Side-chain substitutions in a nanobody designed against a MerR family regulator

The target was a MerR family transcriptional regulator from Actinomycetota, possibly a single domain of the full protein. The site comprised a helical surface bearing charged and nonpolar side chains, together with neighboring loops. All structures and outcomes described here are model predictions, plausible but untested by experiment.

Target sequence: MNADRHTGPAGRDLAAEQAVELTVVARQAGVKIVHVRRYLEFGLFEPHPAAVAETPRFDPSSAARVARAERLRRDLGLNYAGAVLACELLDRISELKARL

Starting nanobody (VHH, 125 residues): QVQLQESGGGLVQAGGSLRLSCAASGRFFSFYNFGWFRKAPGKEREFVAAISWSDDSTYYADSVKGRFAFSRDNAKNTVYLQMNSLKPEDTAVYYCVAVLLGPGPSPDPEEYDYWGQGTQVTVSS

Modelled complex:
Amino acid sequence: MNADRHTGPAGRDLAAEQAVELTVVARQAGVKIVHVRRYLEFGLFEPHPAAVAETPRFDPSSAARVARAERLRRDLGLNYAGAVLACELLDRISELKARL
Amino acid sequence: QVQLQESGGGLVQAGGSLRLSCAASGRFFSFYNFGWFRKAPGKEREFVAAISWSDDSTYYADSVKGRFAFSRDNAKNTVYLQMNSLKPEDTAVYYCVAVLLGPGPSPDPEEYDYWGQGTQVTVSS
Repeated sequence: MNADRHTGPAGRDLAAEQAVELTVVARQAGVKIVHVRRYLEFGLFEPHPAAVAETPRFDPSSAARVARAERLRRDLGLNYAGAVLACELLDRISELKARL
Repeated sequence: QVQLQESGGGLVQAGGSLRLSCAASGRFFSFYNFGWFRKAPGKEREFVAAISWSDDSTYYADSVKGRFAFSRDNAKNTVYLQMNSLKPEDTAVYYCVAVLLGPGPSPDPEEYDYWGQGTQVTVSS
């Protein structure tokens, strides 16, 4: 995979400029920050690589992943690790169906 | 998930020194706020010190200011509480605490998600 970044006119990483702080992820997901921290610790989403130099920041799409994981955790009675695994498996299923 | 393991507690004479260590396992060590709380028999749990992930700023309870120093070693994934000029009233079980990406050093125990098992510090006359 090309680790190529989508840079703008001044060589800036435009994806890093759109990255948001963890509190914004929590607000957009409608999930309490304590749960969002747990999902981050369990690898549901990751800090944006170019955005972690001083303050960790995250792709805005992380909020949708957090919201899904929290619903699975609550509705199915999963622990955090289980909710993360379920999200990963559902992503894999969707990917495989798209190839049919 | 972070796990916290305290060490360095023990028995010391008044006026002596101890250094508590708290080793943290897991990801993102440098982005945790850490703190120390203590619990003495017959007393409520008491805030001792906190250190912020963002700038290593520290905050101390008035009872320990000037005697205790909180520091962080990112290379060893460990934080330290240097306790000098110890007094009998410092006798307690000391707990290391942590929260990922906390807003600042906090004396509120509810701000911390992770608690160690505690280490006993006993200061004799």

Residues are numbered sequentially along each chain, without an antibody numbering scheme. On the target, the helical part of the site included L22, V34, R37, R38, L40, E41 and F42, and the loops contributed E46, P47, E54, T55, P56 and F58. The nanobody approached it with its three binding loops, CDR1, CDR2 and CDR3, while framework Q1 rested on target F42. Every substitution was made in the nanobody, and each trial was compared with the reference, meaning the best design up to that point.

Trial 1 combined F31→L in CDR1, W53→F in CDR2 and D113→S in CDR3, and ranked far worse than the starting design. F31 had packed against target P56 and W53 against target T55 and P56, while D113 only grazed target V34, R37 and R38. The variant could not be placed reliably on the target. Smaller side chains may have covered the proline less well, but the three effects could not be separated.

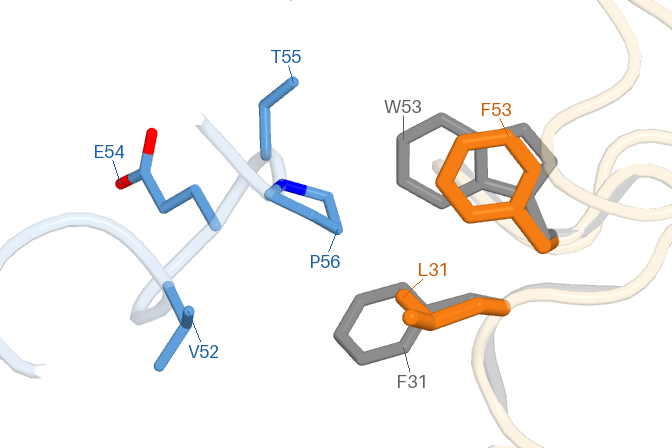
F31→L and W53→F overlaid on the earlier pose near target V52, E54, T55 and P56, with old side chains in gray, new ones in orange and target residues in blue. Throughout, dashed lines are the polar contacts of just the one model drawn; only those that persist from model to model count as bonds in the text.

In trial 2, F31→K alone was predicted to be helpful. Like the phenylalanine, the lysine lay against target P56, and it added a hydrogen bond to the backbone of target E54. Lysine has a hydrocarbon stem that can pack and a charged tip that can donate hydrogen bonds, which probably suited this loop. The variant became the reference.

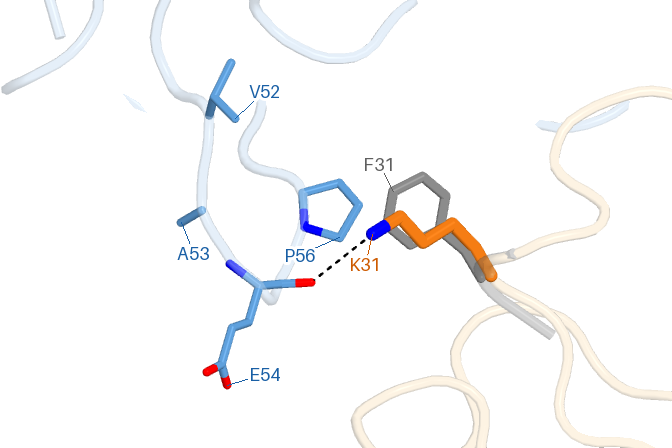
F31→K beside target V52, A53, E54 and P56.

Trial 3 made K31→F and Y32→D in CDR1 with V99→T in CDR3. The calculation strongly disfavored the set and gave no dependable pose. In the reference, K31 bonded to the target E54 backbone, Y32 hydrogen-bonded to target E41, and V99 packed on target R37. An aspartate at 32 would be shorter than tyrosine and could repel the glutamate, although it was not tested alone.

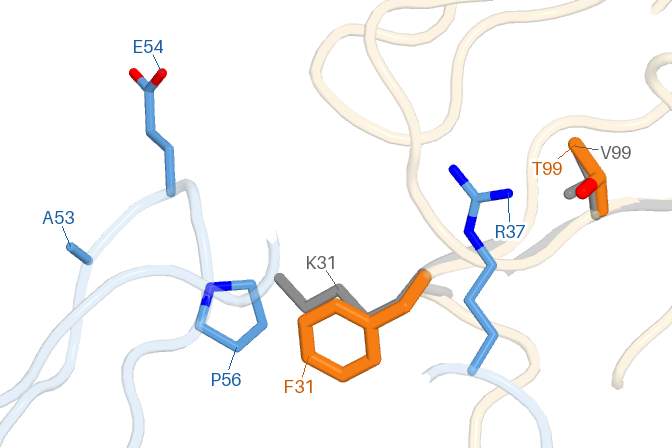
K31→F and V99→T overlaid on the earlier pose, with target R37, A53, E54 and P56.

D113→T, the only substitution in trial 4, was predicted to be very harmful. The aspartate had made only marginal contact with target V34, R37 and R38, yet without it the nanobody had no well-defined position. Negative charge near the two arginines may have mattered in this background, but the direct contacts did not explain so large an effect.

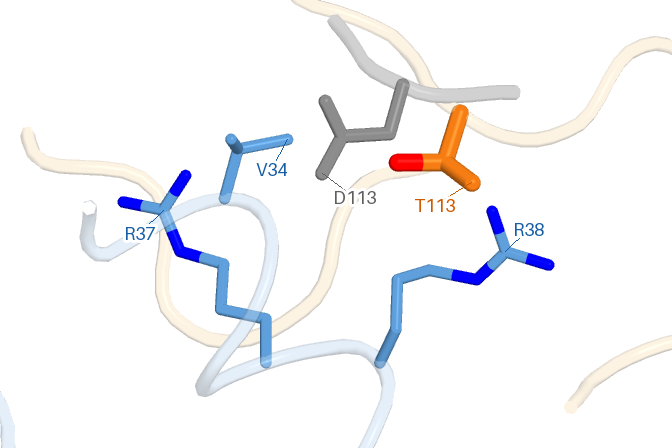
D113→T near target V34, R37 and R38.

Trial 5 introduced L100→F in CDR3 and ranked much worse. L100 sat against target R37, L40 and E41 and formed a backbone hydrogen bond to R37. No credible pose emerged with phenylalanine, suggesting that its larger, rigid ring fitted poorly against this stretch of helix.

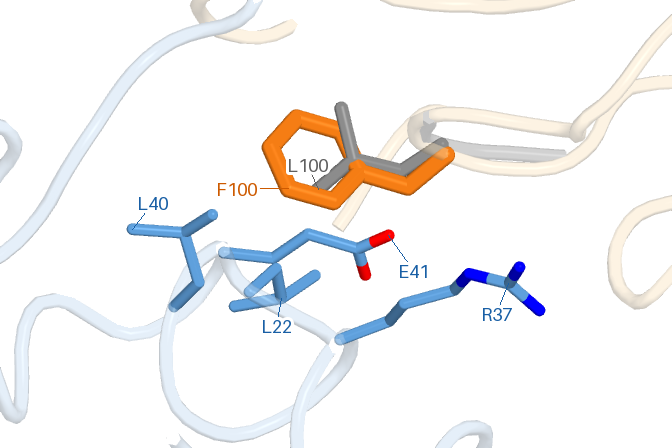
L100→F overlaid on the earlier pose, with target L22, R37, L40 and E41.

In trial 6, R27→Y in CDR1 together with L101→I and Y114→F in CDR3 was expected to hurt greatly. R27 had formed a salt bridge with target E46, L101 had packed on target L22 and P56, and Y114 had both packed on and hydrogen-bonded to target R38 and E41. The set removed a positive charge and a hydroxyl and moved the branch point of an aliphatic side chain. Any of these could have left the binding mode as uncertain as it was.

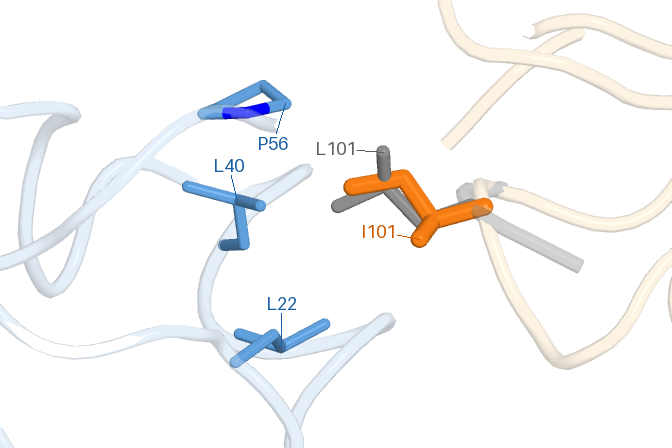
L101→I overlaid on the earlier pose, with target L22, L40 and P56.

Trial 7 tested K31→L and N33→S in CDR1 with D113→S, a combination heavily disfavored by the calculation. Again the complex was poorly defined. Leucine could not reproduce the hydrogen bond from K31 to the target E54 backbone, and serine removed the charge near target R37 and R38. N33 had no consistent target contact, and individual contributions remained unknown.

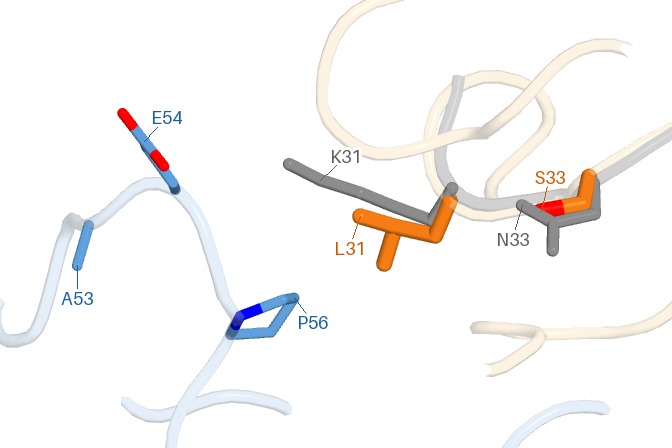
K31→L and N33→S overlaid on the earlier pose, with target A53, E54 and P56.

Trial 8 brought together K31→W, D113→T and Y114→W, and ranked better. W31 kept the packing on target P56 but gave up the hydrogen bond to target E54. W114 still packed on target R38 and E41, hydrogen-bonding now only to E41, and T113 just brushed R38. The broad indole rings may have covered the target more effectively, though no single substitution could be credited. D113→T had been very harmful alone, so its effect evidently depended on the surrounding sequence. All three were carried into the new reference.

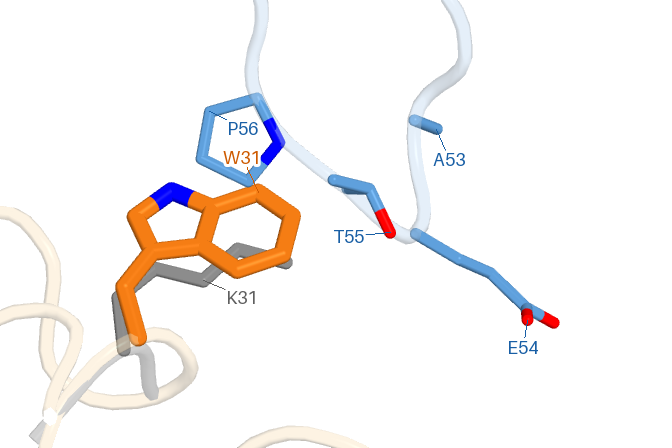
K31→W beside target A53, E54, T55 and P56.

In trial 9, F28→L in CDR1 was predicted to be severely harmful. The phenylalanine had packed on target L40 and P47, between the helix and the following loop, and the leucine variant had no trustworthy pose. Since leucine is also nonpolar, the size or flat shape of the ring was probably important.

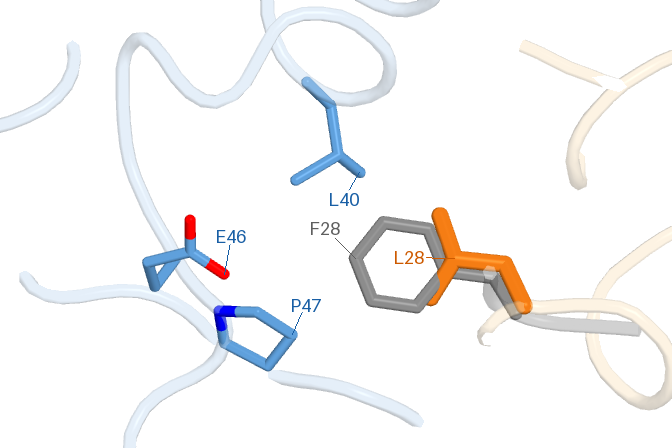
F28→L overlaid on the earlier pose, with target L40, E46 and P47.

Trial 10 changed the same position with F28→R, which ranked far below the reference. Target E46 offered a nearby opposite charge, but no reliable arrangement resulted. A flexible, charged side chain was presumably a poor replacement for a ring lying on target L40 and P47.

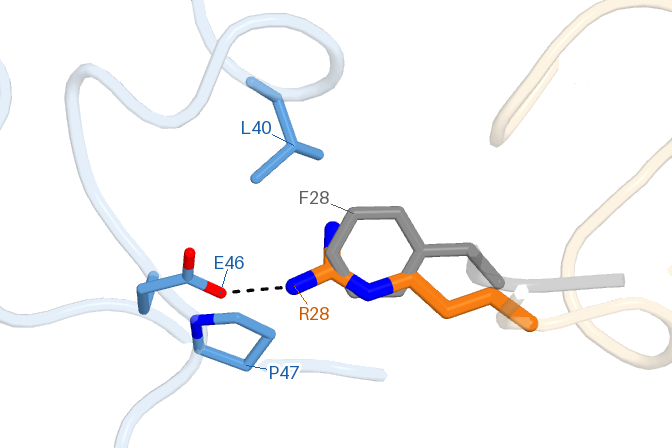
F28→R near target L40, E46 and P47.

For trial 11, F28→Y, Y32→S and T113→Y were made together and were expected to hurt substantially. The model could not settle on a placement. Tyrosine retained a ring for target L40 and P47, but serine was probably too short to replace the hydrogen bond from Y32 to target E41, and position 113 gained considerable bulk near target R38. The trial therefore did not establish whether tyrosine alone was tolerated at 28.

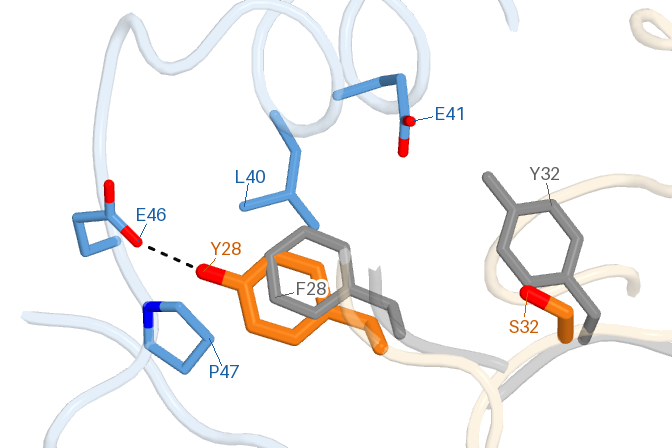
F28→Y and Y32→S near target L40, E41, E46 and P47.

Trial 12 applied L100→F to the current reference, and the calculation strongly disfavored it. This time a pose was obtained, in which F100 packed on target R37, L40 and E41 but lacked the backbone hydrogen bond to R37. Elsewhere, nanobody F28 lost contact with target L40, V99 with target R37, and L101 with target L22. A new backbone hydrogen bond from Q1 to target E41 did not compensate. The ring appeared to hold its neighbors away from the target, which would also account for trial 5.

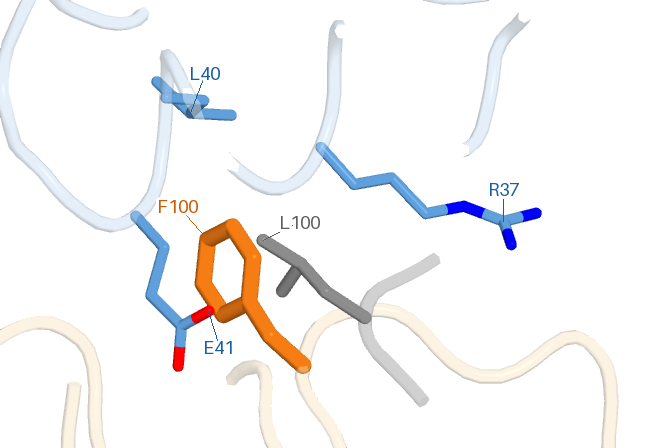
L100→F against target R37, L40 and E41.

In trial 13, V99→E was favored by the calculation. Valine had only packed on target R37, whereas glutamate kept that contact and formed salt bridges with target R37 and R38. Nanobody L101 also gained a backbone hydrogen bond to R37, and T113 now packed on and hydrogen-bonded to R38. Pairing with the arginines apparently outweighed the cost of placing a negative charge close to target E41. E99 was retained in the reference.

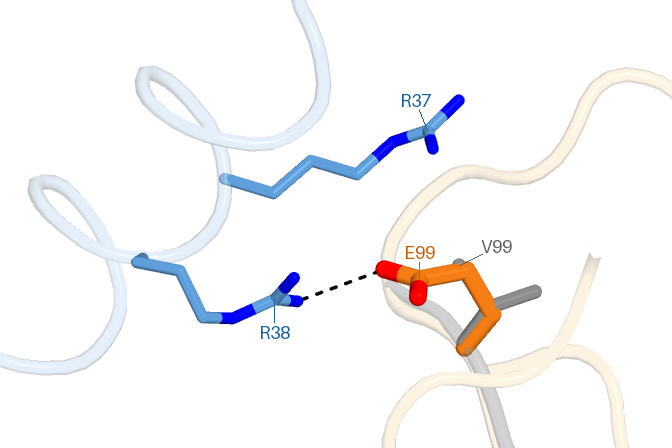
V99→E beside target R37 and R38.

Trial 14 combined F28→G, E99→V and L101→M, and ranked far worse, with no convincing pose. Glycine removed the side chain that covered target L40 and P47, and valine could not form salt bridges with target R37 and R38. Methionine replaced the leucine packed on target L22 and P56. Earlier single substitutions made the first two changes likely liabilities, leaving the effect of methionine unknown.

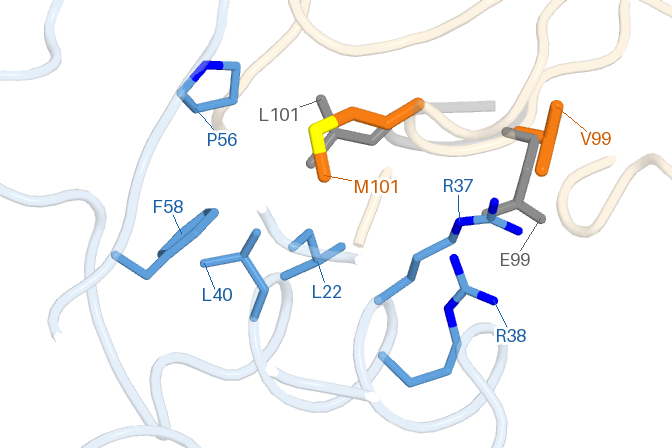
L101→M and E99→V overlaid on the earlier pose, with target L22, R37, R38, L40, P56 and F58.

S54→K in CDR2, tested in trial 15, was expected to help. The serine had no persistent target contact, and the lysine only grazed target T55, while nanobody W114 lost its packing on target R38. These contacts did not explain the gain, although longer-range attraction to acidic target residues was possible. K54 was carried forward in the reference.

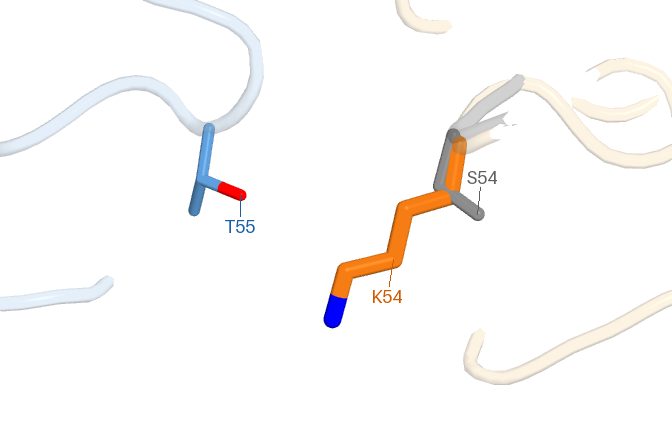
S54→K near target T55.

Trial 16 made L101→F, which ranked worse. The ring kept the leucine's contacts with target L22 and P56 and also reached target L40 and F58. However, the backbone hydrogen bond to target R37 disappeared, and nanobody W53 no longer packed on target T55. The extra bulk seemed to gain nonpolar contact at the expense of the surrounding fit.

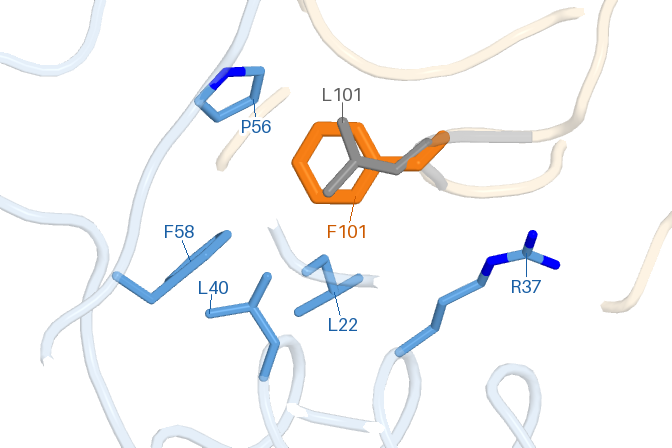
L101→F among target L22, R37, L40, P56 and F58.

In trial 17, T113→L was predicted to be harmful. Leucine still packed on target R38 but had no hydroxyl with which to hydrogen-bond to it. Nanobody Y32 also lost its hydrogen bond to target E41, and both the packing of E99 and the backbone hydrogen bond of L100 to target R37 were lost. In this background, the small polar threonine apparently let nearby residues sit better against the helix.

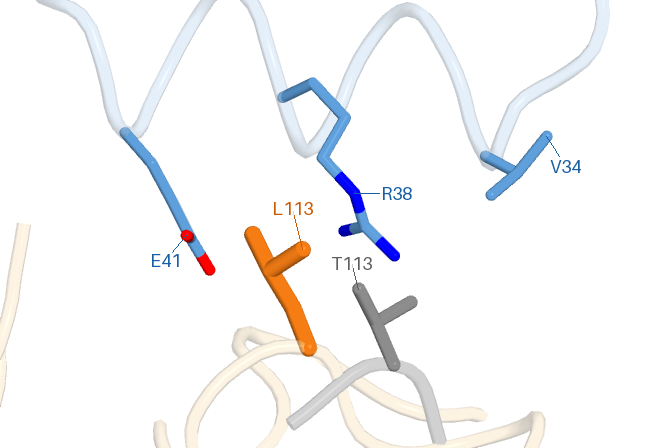
T113→L near target V34, R38 and E41.

Trial 18 introduced W31→R and was disfavored by the calculation. In this reference, W31 packed on both target P47 and P56. Arginine kept the P56 contact and hydrogen-bonded to the target E54 backbone, as lysine had, and nanobody Y32 gained packing on target E41, but contact with P47 was lost. Spanning both prolines with a broad ring seemed to be worth more than the hydrogen bond.

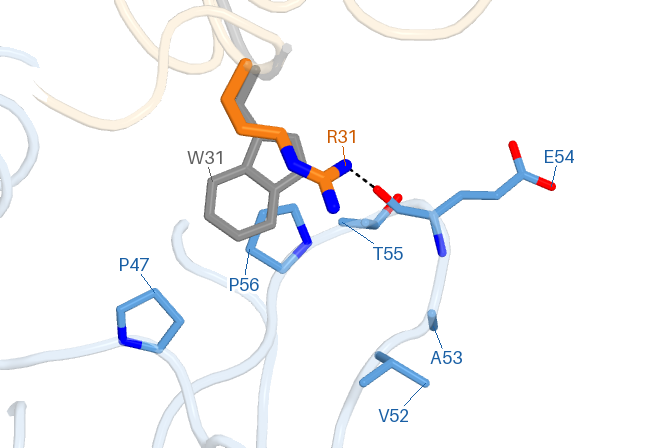
W31→R with target P47, V52, A53, E54, T55 and P56.

The best design overall was the one from trial 15, which differed from the start by F31→W, S54→K, V99→E, D113→T and Y114→W. It ranked far better than the starting nanobody, and its interface was predicted with confidence.

Final nanobody: QVQLQESGGGLVQAGGSLRLSCAASGRFFSWYNFGWFRKAPGKEREFVAAISWKDDSTYYADSVKGRFAFSRDNAKNTVYLQMNSLKPEDTAVYYCVAELLGPGPSPDPEEYTWWGQGTQVTVSS

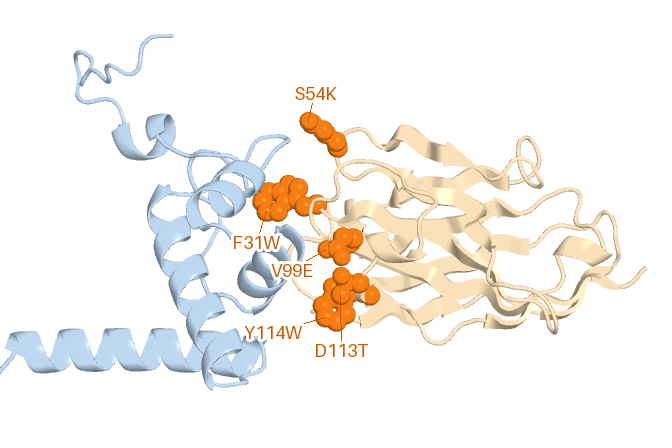
The whole final complex, with the target in pale blue, the nanobody in pale orange and side chains that differ from the start as orange spheres.

Taken together, the predictions favored a binder that meets the target's helix with complementary charge and closely fitted side chains. In CDR3, this meant glutamate at 99 to pair with target R37 and R38, and small, polar threonine at 113 to hydrogen-bond to R38. Leucines at 100 and 101 were preferred, the first lying on target R37, L40 and E41 and the second on target L22 and P56, each with a backbone hydrogen bond to R37. On the target's loops, the predictions favored aromatic rings, with phenylalanine at 28 on target L40 and P47 and tryptophan at 31 across target P47 and P56. Lysine at 54 was also favored, for unclear reasons.

The best design further used nanobody R27 to reach target E46 and the L40 backbone, Y32 and W114 to hydrogen-bond to target E41, and W53 to cover target T55 and P56, although none of these positions was varied alone. The calculation argued against leucine or arginine at 28, phenylalanine at 100 or 101, leucine at 113 and arginine in place of tryptophan at 31. It also disfavored replacing D113 with threonine on its own, a substitution that first fared well alongside the tryptophans at 31 and 114.